Interviewer: The target is the NADH-FMN oxidoreductase RutF, a flavin reductase from Actinomycetes: MAIPPAEFTRAMARVPGPVTVVTTIDAAGQRWGFTASSFSSLSLSPPLVLICLDKAASTYEAFATTDRFMINVLRREQSAIALRFARSGVDRFADGDVVPLERGLPGIPEALVRVACSLHQVLDGGDHSILIGRVEATHVGDGAPLIYCDRGFQRLSEDAPQPLQGVGSGSEGRSLALFRSRR

The starting nanobody, numbered sequentially like the target, is: QWQLVESGGGLVQAGGSLRLSCTASGFTVSTYSFGWYRQTAGNEREWVAAISTDGGANYADSVKGRFTISRDNAKNTVYLQMNSLKPEDTAVYYCAAKTSEGFIGNGYYDYWGQGTPVTVSS

Co-folded model of the target and the binder:
């Protein structure tokens, strides 16, 4: 029994993801970049992350053959950058807001997090490849993340995070059941 | 409104060739990425090929060297040239367009045609 494509995409649209711009520079000095919400941590030892590469994207070959790249996790104020790096047929780098940063990689100075990677592996995943990076450097900035959910940009609530208390002996057994909407 | 219509399917003998067409109306093929998928009864759709907005093409290993995806902007049409066909290529072939530029979300194709059946007999 095969899941229909519309059923799959409807389900995945409900899953919130961080909005990132993934950037690299090739041997000719050409910069490349694309917007993605598939970013995930993968391993602590070695320190690995992953992102999915669309085999239909104009950026695919650059990222499938690069030896290094930056993952720029965006702040909630940066939706315009996210849209620019999702458009075809434009100069994504024309605004001058991507500059050499960690390890000389193109990066976004005001990003929430930058993760500079060397290539670890590219795995086949059907109509996408999985780009696995070994983390070489990071920068953690201030602010709140830009979220993609329900086919649109979203923001985290401004309410204080709920502590994950009760993990461990002798503590009140508080759990993740405290998820609630505010206002 | 947008529409994608596949054509060119049919019955062909093993070793033969077919050319599938995917004609778009309501939007321009030159500004979007396209993919071909195929499906046999009871199975998930299998990705076959994709063409980016700049003409870069990528293929599943099972069809590489035998199939070619291309675009004719003047006819607003994407093609799949299928050569050296095998019985295991028998499927309904679907054209899909990605109308979300790059990745806002998981980068899945948003629009699909209705499919054109291809049968490869031995």
């Amino acid at each position: 029994m095969a899941i229909p494509p519309a059923e799959f995409t409807r389900a995945m649209a409900r899953v919130p993801g961080p909005v990132t711009v993934v950037t690299t520079i090739d041997a000719a000095g050409q910069r490349w970049g694309f917007t993605a919400s598939s970013f995930s941590s993968l391993s602590l030892s070695p320190p690995l992350v992953l992102i999915c590469l669309d085999k239909a994207a104009s950026t695919y070959e650059a990222f499938a053959t690069t030896d290094r790249f930056m993952i720029n996790v965006l702040r909630r104020e940066q939706s315009a950058i996210a849209l620019r790096f999702a458009r075809s047929g434009v100069d994504r780098f024309a605004d001058g807001d991507v500059v050499p940063l960690e390890r000389g990689l193109p990066g976004i100075p005001e990003a929430l997090v930058r993760v500079a990677c060397s290539l670890h592996q590219v795995l086949d995943g059907g109509d996408h490849s999985i780009l696995i990076g070994r983390v070489e450097a990071t920068h953690v900035g201030d602010g709140a993340p830009l979220i993609y959910c329900d086919r649109g940009f979203q923001r985290l609530s401004e309410d204080a995070p709920q502590p994950l208390q009760g993990v461990g002996s002798g503590s009140e057994g508080r759990s993740l059941a405290l998820f609630r909407s505010r206002r | 409104q947008w529409q994608l219509v596949e054509s060119g399917g049919g019955l062909v003998q093993a070793g033969g060739s077919l050319r599938l067409s995917c004609t778009a109306s309501g939007f321009t093929v030159s500004t979007y990425s396209f993919g071909w998928y195929r499906q046999t009864a009871g199975n998930e759709r299998e990705w076959v090929a994709a063409i980016s907005t700049d003409g870069g093409a990528n293929y599943a290993d099972s069809v590489k060297g035998r199939f070619t995806i291309s675009r004719d902007n003047a006819k607003n049409t994407v093609y799949l040239q299928m050569n050296s066909l095998k019985p295991e290529d028998t499927a309904v072939y679907y054209c899909a367009a990605k109308t979300s530029e790059g990745f806002i979300g998981n980068g899945y194709y948003d629009y699909w045609g209705q499919g054109t059946p291809v049968t490869v007999s031995s």

Designer: Every structure and binding outcome here is computed, and none is measured.

Interviewer: Give me a call on the binder mutations Lys98 to Tyr and Asn106 to Phe: keep, cut, or indifferent?

Designer: Cut; predicted binding worsens greatly. Both sit in the CDR3 loop, where Lys98 forms a salt bridge with target Asp54 and the Asn106 backbone hydrogen-bonds to target His128. Neither aromatic replacement finds a steady partner. Losing the charge pair probably hurts, but this round cannot divide the blame.

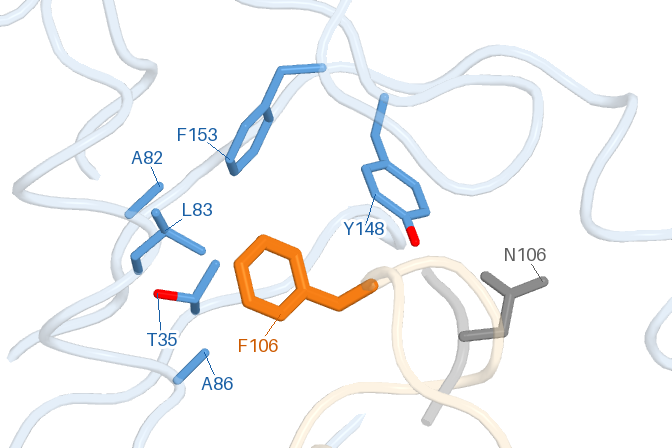
Asn106 to Phe near target Thr35, Tyr148 and Phe153, with the old binder overlaid on the new pose, the old side chain gray, the new orange and target residues blue. In every panel, a dashed line is a polar contact in that particular model; the text counts only contacts that most of the models share.

Interviewer: If the running best acquires Glu101 to Asp and Gly102 to Lys, which way does binding move?

Designer: Far downward, most likely. In CDR3, Asp101 gains a hydrogen bond to target Tyr148, while Lys102, like the glycine, only grazes target Ala86. Contacts with target Gly126 and Ser58 disappear elsewhere. The loop may need glycine's flexibility, though neither mutation is tested alone.

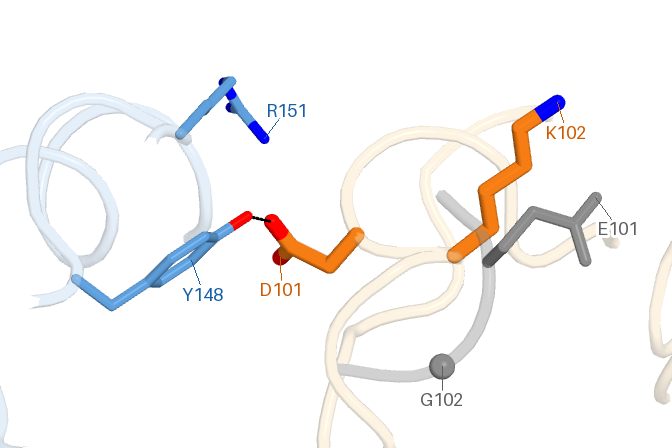
Glu101 to Asp and Gly102 to Lys near target Tyr148 and Arg151, with the old binder overlaid on the new pose.

Interviewer: Do Ala50 to Val and Ile104 to Leu reduce the binder's hold?

Designer: Yes, the predicted hold is much reduced. Either residue at CDR2 position 50 rests against target Ala56, but Leu104 in CDR3 loses isoleucine's contact with target Tyr148. Binder Ser33 also loses its hydrogen bond to the target backbone, and new contacts elsewhere do not compensate. Isoleucine's particular branching may matter.

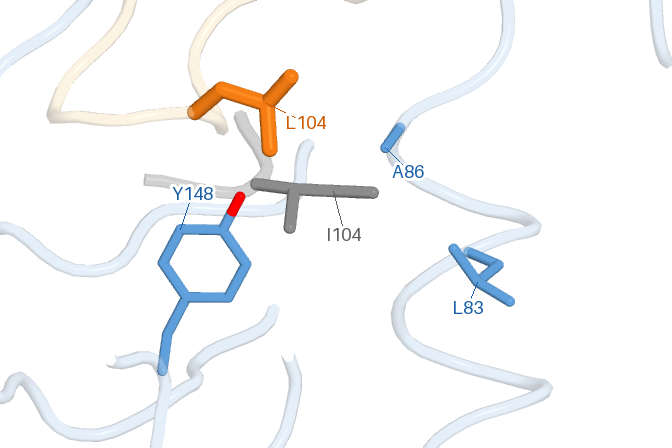
Ile104 to Leu near target Leu83, Ala86 and Tyr148.

Interviewer: Would you expect Ser52 to Pro and Tyr108 to Arg to destabilise the complex?

Designer: Yes, it is likely destabilised. Pro52 in CDR2 retains serine's contacts with target Ala57 and Ser58. In CDR3, Arg108 trades tyrosine's contact with target Thr9 for salt bridges to target Asp54 and Asp127. The pose shifts, so those attractive charge pairs may come at the expense of overall fit.

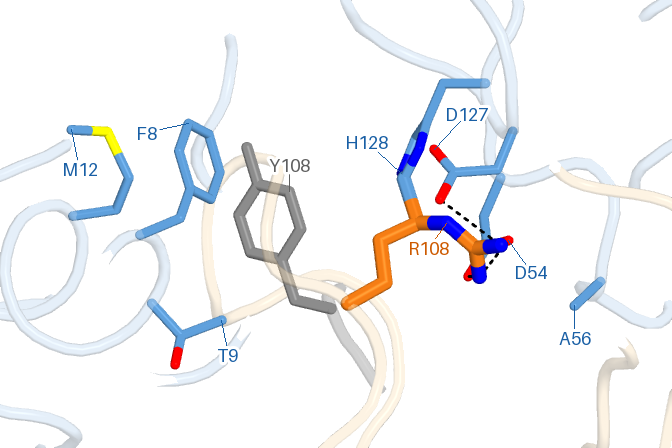
Tyr108 to Arg near target Thr9, Asp54, Asp127 and His128.

Interviewer: Ser52 to Asn with Asp110 to Pro: good idea or bad idea?

Designer: Bad idea; modelled binding drops. Asn52 keeps serine's contacts and adds a hydrogen bond to the backbone of target Ala57, while binder Asp54 loses touch with target Ser58. Position 110 has no steady target contact either way, though proline could constrain CDR3 unfavorably.

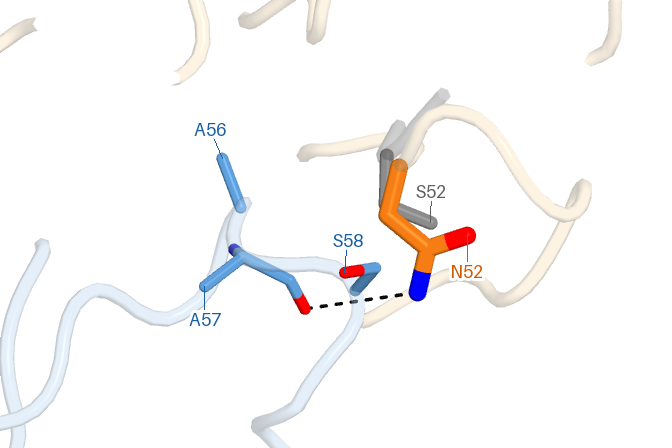
Ser52 to Asn beside target Ala56, Ala57 and Ser58.

Interviewer: Do Asn58 to Ser and Gly105 to Glu leave the target bound more firmly?

Designer: No, far less firmly, by prediction. In CDR2, the shorter Ser58 keeps the hydrogen bond to the backbone of target Lys55 but no longer reaches target Tyr60. In CDR3, Gly105 brushes target Ser37, whereas glutamate finds no lasting partner. Its bulk and charge may be hard to accommodate.

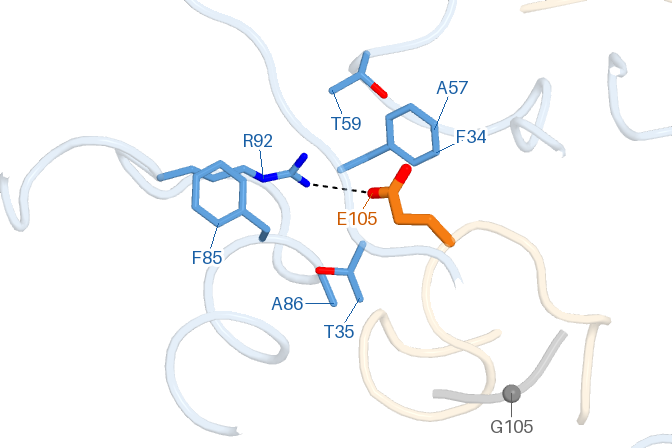
Gly105 to Glu near target Thr35, Phe85 and Arg92, with the old binder overlaid on the new pose.

Interviewer: Your call on Phe103 to Leu: keep, cut, or indifferent?

Designer: Indifferent; predicted binding is about flat. This CDR3 phenylalanine leans on target Thr35, while leucine only skims target Thr35, Asp54 and Ala86. The ring seems dispensable here. The starting design remains the running best.

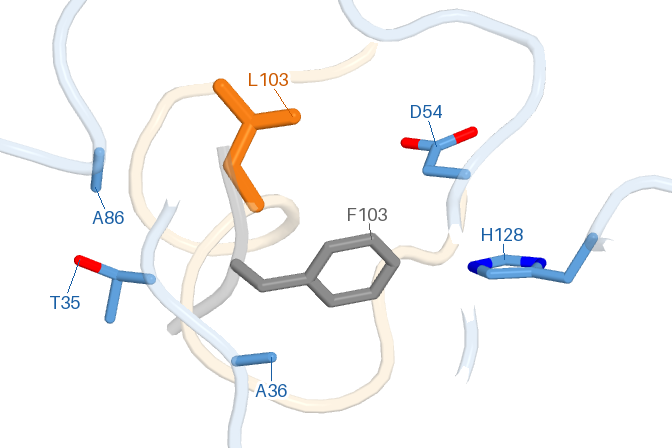
Phe103 to Leu near target Thr35, Asp54 and Ala86.

Interviewer: Suppose it acquires Ser52 to Arg and Tyr108 to Asn. Where does binding go?

Designer: Steeply downward, most likely. Ser52 ordinarily meets target Ala57 and Ser58, and Tyr108 meets target Thr9, but this variant cannot be placed reliably, so its contacts are unknown. Arginine may be too large for the serine's space.

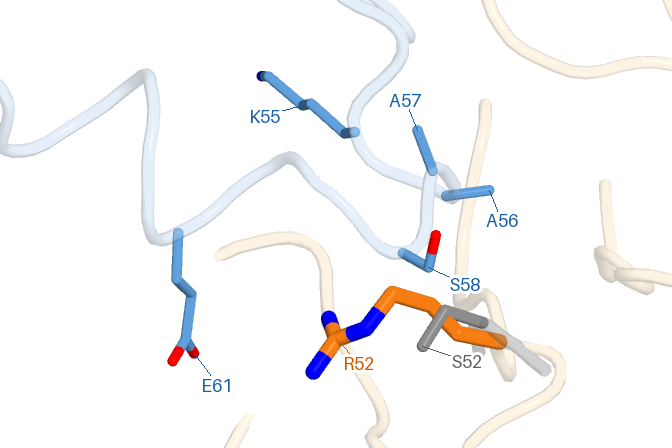
Ser52 to Arg near target Ala57, Ser58 and Glu61.

Interviewer: Does Gly107 to His weaken the hold?

Designer: No, the predicted hold becomes firmer, making this the running best. Both glycine and histidine at this CDR3 position make only glancing contact with target His128, so the contacts do not explain the gain.

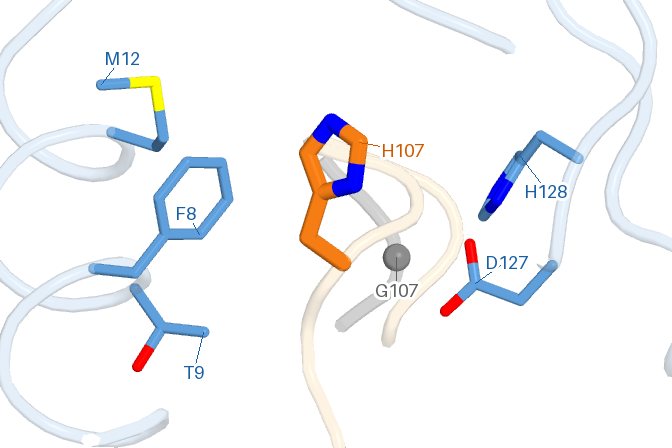
Gly107 to His near target Phe8, Thr9, Met12 and His128, with the old binder overlaid on the new pose.

Interviewer: Would Asn106 to Ile and Tyr108 to Ala destabilise that complex?

Designer: No, stability likely stays about the same, and neither is carried forward. Asn106 has no steady partner in the running best, and isoleucine only brushes target Met12. Ala108 gives up most of tyrosine's contact with target Thr9, Ala13 and Arg151, suggesting that those interactions are not essential.

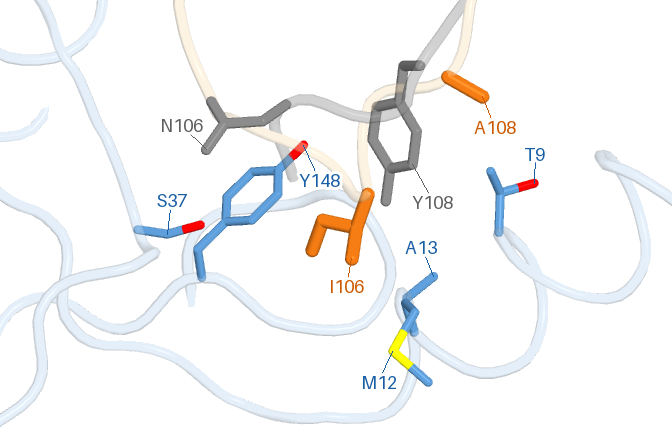
Asn106 to Ile and Tyr108 to Ala near target Thr9, Met12 and Ala13, with the old binder overlaid on the new pose.

Interviewer: Thr53 to Glu with Ser100 to Ala: good or bad for binding?

Designer: Good; predicted affinity rises, and both join the running best. Glu53 in CDR2 keeps threonine's contact with target Ser88 and adds a hydrogen bond, a natural role for a carboxylate. Ala100 in CDR3 nestles against target Ala86 instead of hydrogen-bonding to its backbone. Binder Phe103 also settles against target Asp54, Ala56 and Ala57. Either mutation, or both, could be responsible.

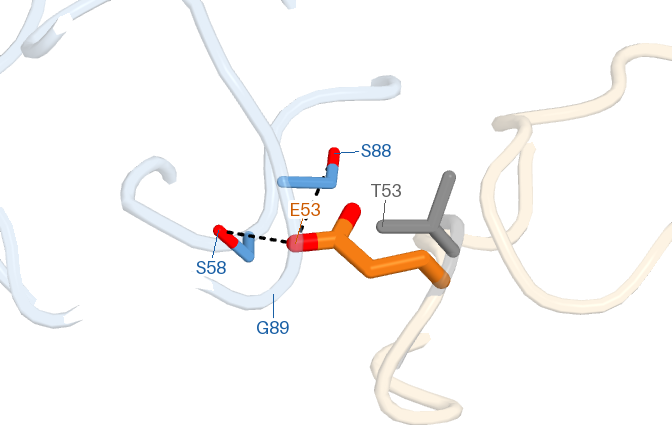
Thr53 to Glu near target Ser58, Ser88 and Gly89.

Interviewer: Is the target bound more firmly with Phe103 to Leu and Tyr109 to Asp?

Designer: No, less firmly in the prediction. Leu103 still touches target Asp54 but loses target Ala56 and Ala57. In CDR3, Tyr109 only grazes target Ala56, whereas aspartate gains a hydrogen bond to target Thr9 and a salt bridge to target Arg151. Meanwhile, binder Ile104 loses target Phe153. Leucine alone is neutral in the starting design, which casts some suspicion on Asp109, although the background differs.

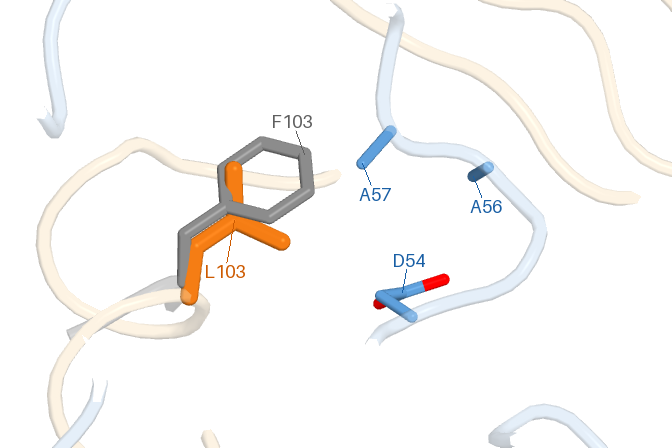
Phe103 to Leu beside target Asp54, Ala56 and Ala57.

Interviewer: Keep, cut, or indifferent on Ser52 to Tyr with Ala100 to Trp?

Designer: Cut; predicted binding worsens sharply. The small originals fit against target Ser58 and Ala86, respectively, and no trustworthy binding arrangement emerges with two large aromatics. Crowding is plausible at either site.

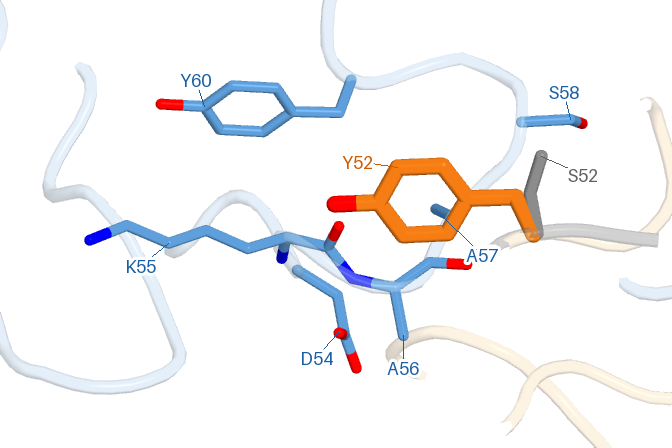
Ser52 to Tyr near target Ala56, Ala57 and Ser58, with the variant overlaid on the earlier design's pose.

Interviewer: If the running best takes Tyr108 to Gln, which way does binding move?

Designer: Probably nowhere, so tyrosine stays. Glutamine preserves the contact with target Thr9 and adds a hydrogen bond to target Arg151. That bond may bring little because both polar groups could otherwise bond with water.

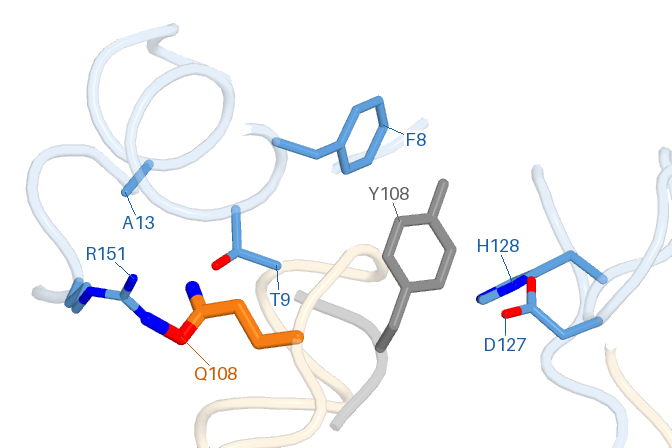
Tyr108 to Gln near target Thr9, Ala13 and Arg151.

Interviewer: Does Lys98 to His loosen the binder's grip?

Designer: Yes, the modelled grip is reduced. Histidine hydrogen-bonds to target Asp54 and touches target Ala56, but the salt bridge is gone, and binder Ala100 loses target Ala86. Being shorter and mostly uncharged, histidine probably complements the aspartate less well than lysine does.

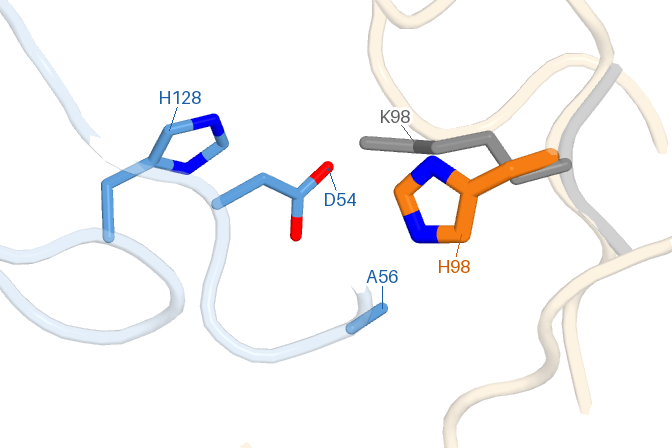
Lys98 to His near target Asp54, Ala56 and His128.

Interviewer: Do you expect Val29 to Ile and Phe103 to Ser to destabilise the complex?

Designer: No, it is likely stabilised, and both are carried forward. Ser103 gives up the ring's contacts with target Ala56 and Ala57 but hydrogen-bonds to target Asp54, a good partner for a hydroxyl. Binder Glu101 gains a backbone-to-backbone hydrogen bond with target Ala86, while binder Ser33 loses its bond to target Ala56. Position 29 in CDR1 has no steady target contact before or after, but an indirect contribution remains possible.

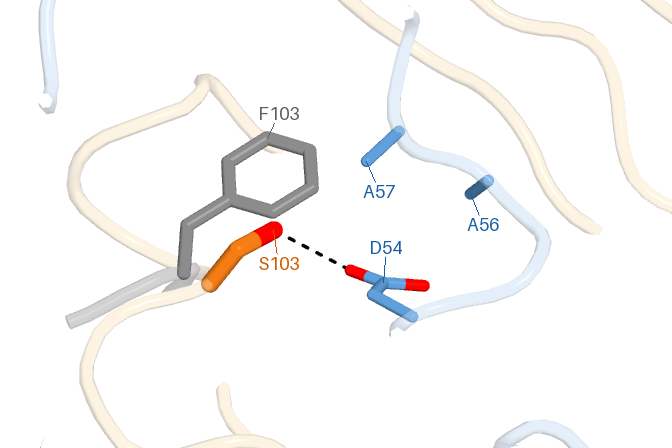
Phe103 to Ser beside target Asp54, Ala56 and Ala57.

Interviewer: Ser52 to Trp with Asn106 to Thr: good idea or bad?

Designer: Bad idea; predicted binding drops steeply. Trp52 touches target Ala57 and Ser88 but leaves target Ser58, the pose shifts, and binder Glu53 loses its hydrogen bond to that same Ser88. Thr106 stays against target His128 without the backbone hydrogen bond that Asn106 makes in the running best. Bulk at 52 may be displacing the binder.

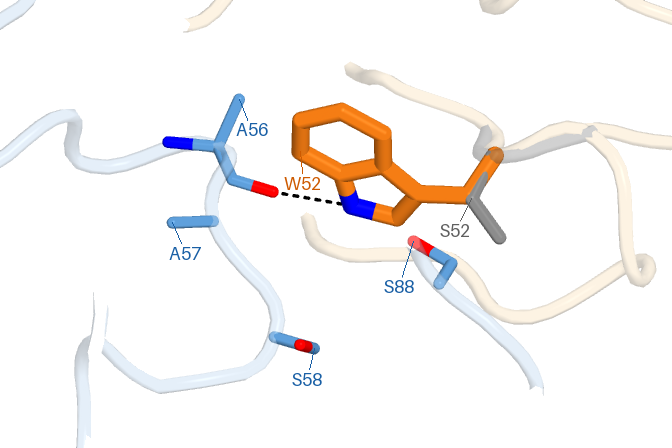
Ser52 to Trp near target Ala57, Ser58 and Ser88, with the old binder overlaid on the new pose.

Interviewer: Does Asn106 to Arg leave the target bound more firmly than the running best does?

Designer: No, about as firmly, by prediction, so asparagine stays. Arginine keeps the contact and backbone hydrogen bond with target His128 and also reaches target Ser38 and Cys52. The extra contact may only offset the cost of ordering a long side chain.

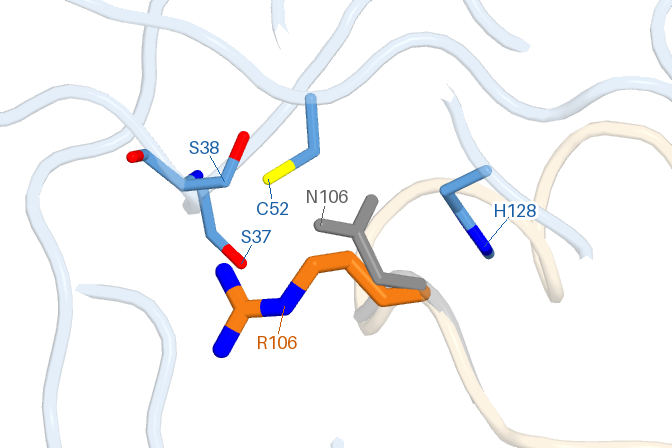
Asn106 to Arg near target Ser37, Ser38, Cys52 and His128.

Interviewer: Which design is best overall?

Designer: The one combining Val29 to Ile, Thr53 to Glu, Ser100 to Ala, Phe103 to Ser and Gly107 to His. It is predicted to bind far better than the start, with a confidently modelled interface: QWQLVESGGGLVQAGGSLRLSCTASGFTISTYSFGWYRQTAGNEREWVAAISEDGGANYADSVKGRFTISRDNAKNTVYLQMNSLKPEDTAVYYCAAKTAEGSIGNHYYDYWGQGTPVTVSS

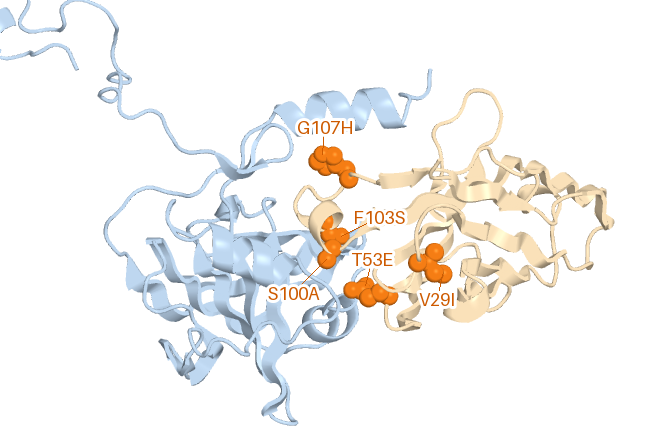
The whole final complex, with the target pale blue, the binder pale orange and side chains that differ from the start as orange spheres.

Interviewer: What does this target want from a binder?

Designer: The predictions favor polar partners for target Asp54: a positive Lys98 and, less certainly, a small hydroxyl at 103. They also favor histidine at 107, which helps by itself and in the final design lies against target Phe8, Thr9 and Met12. Branched, hydrophobic Ile104 meets target Thr35, Ala86, Tyr148 and Phe153. Glu53 and Ala100 are favored as a pair, offering a hydrogen bond to target Ser88 and a small surface for target Ala86.

Around these, binder Ser33, Ala50, Ser52 and Asn58 cover the target from Lys55 to Tyr60, while framework Tyr37 and Trp47 meet target Asp127. Binder positions 106 and 108 tolerate some variety, but added contacts there bring no predicted gain.

The predictions argue against replacing Lys98. From paired mutations only, they also disfavor anything larger than serine at 52, leucine at 104, and charged residues in place of Gly102 or Gly105. They favor preserving the fit of these loops over simply adding contacts.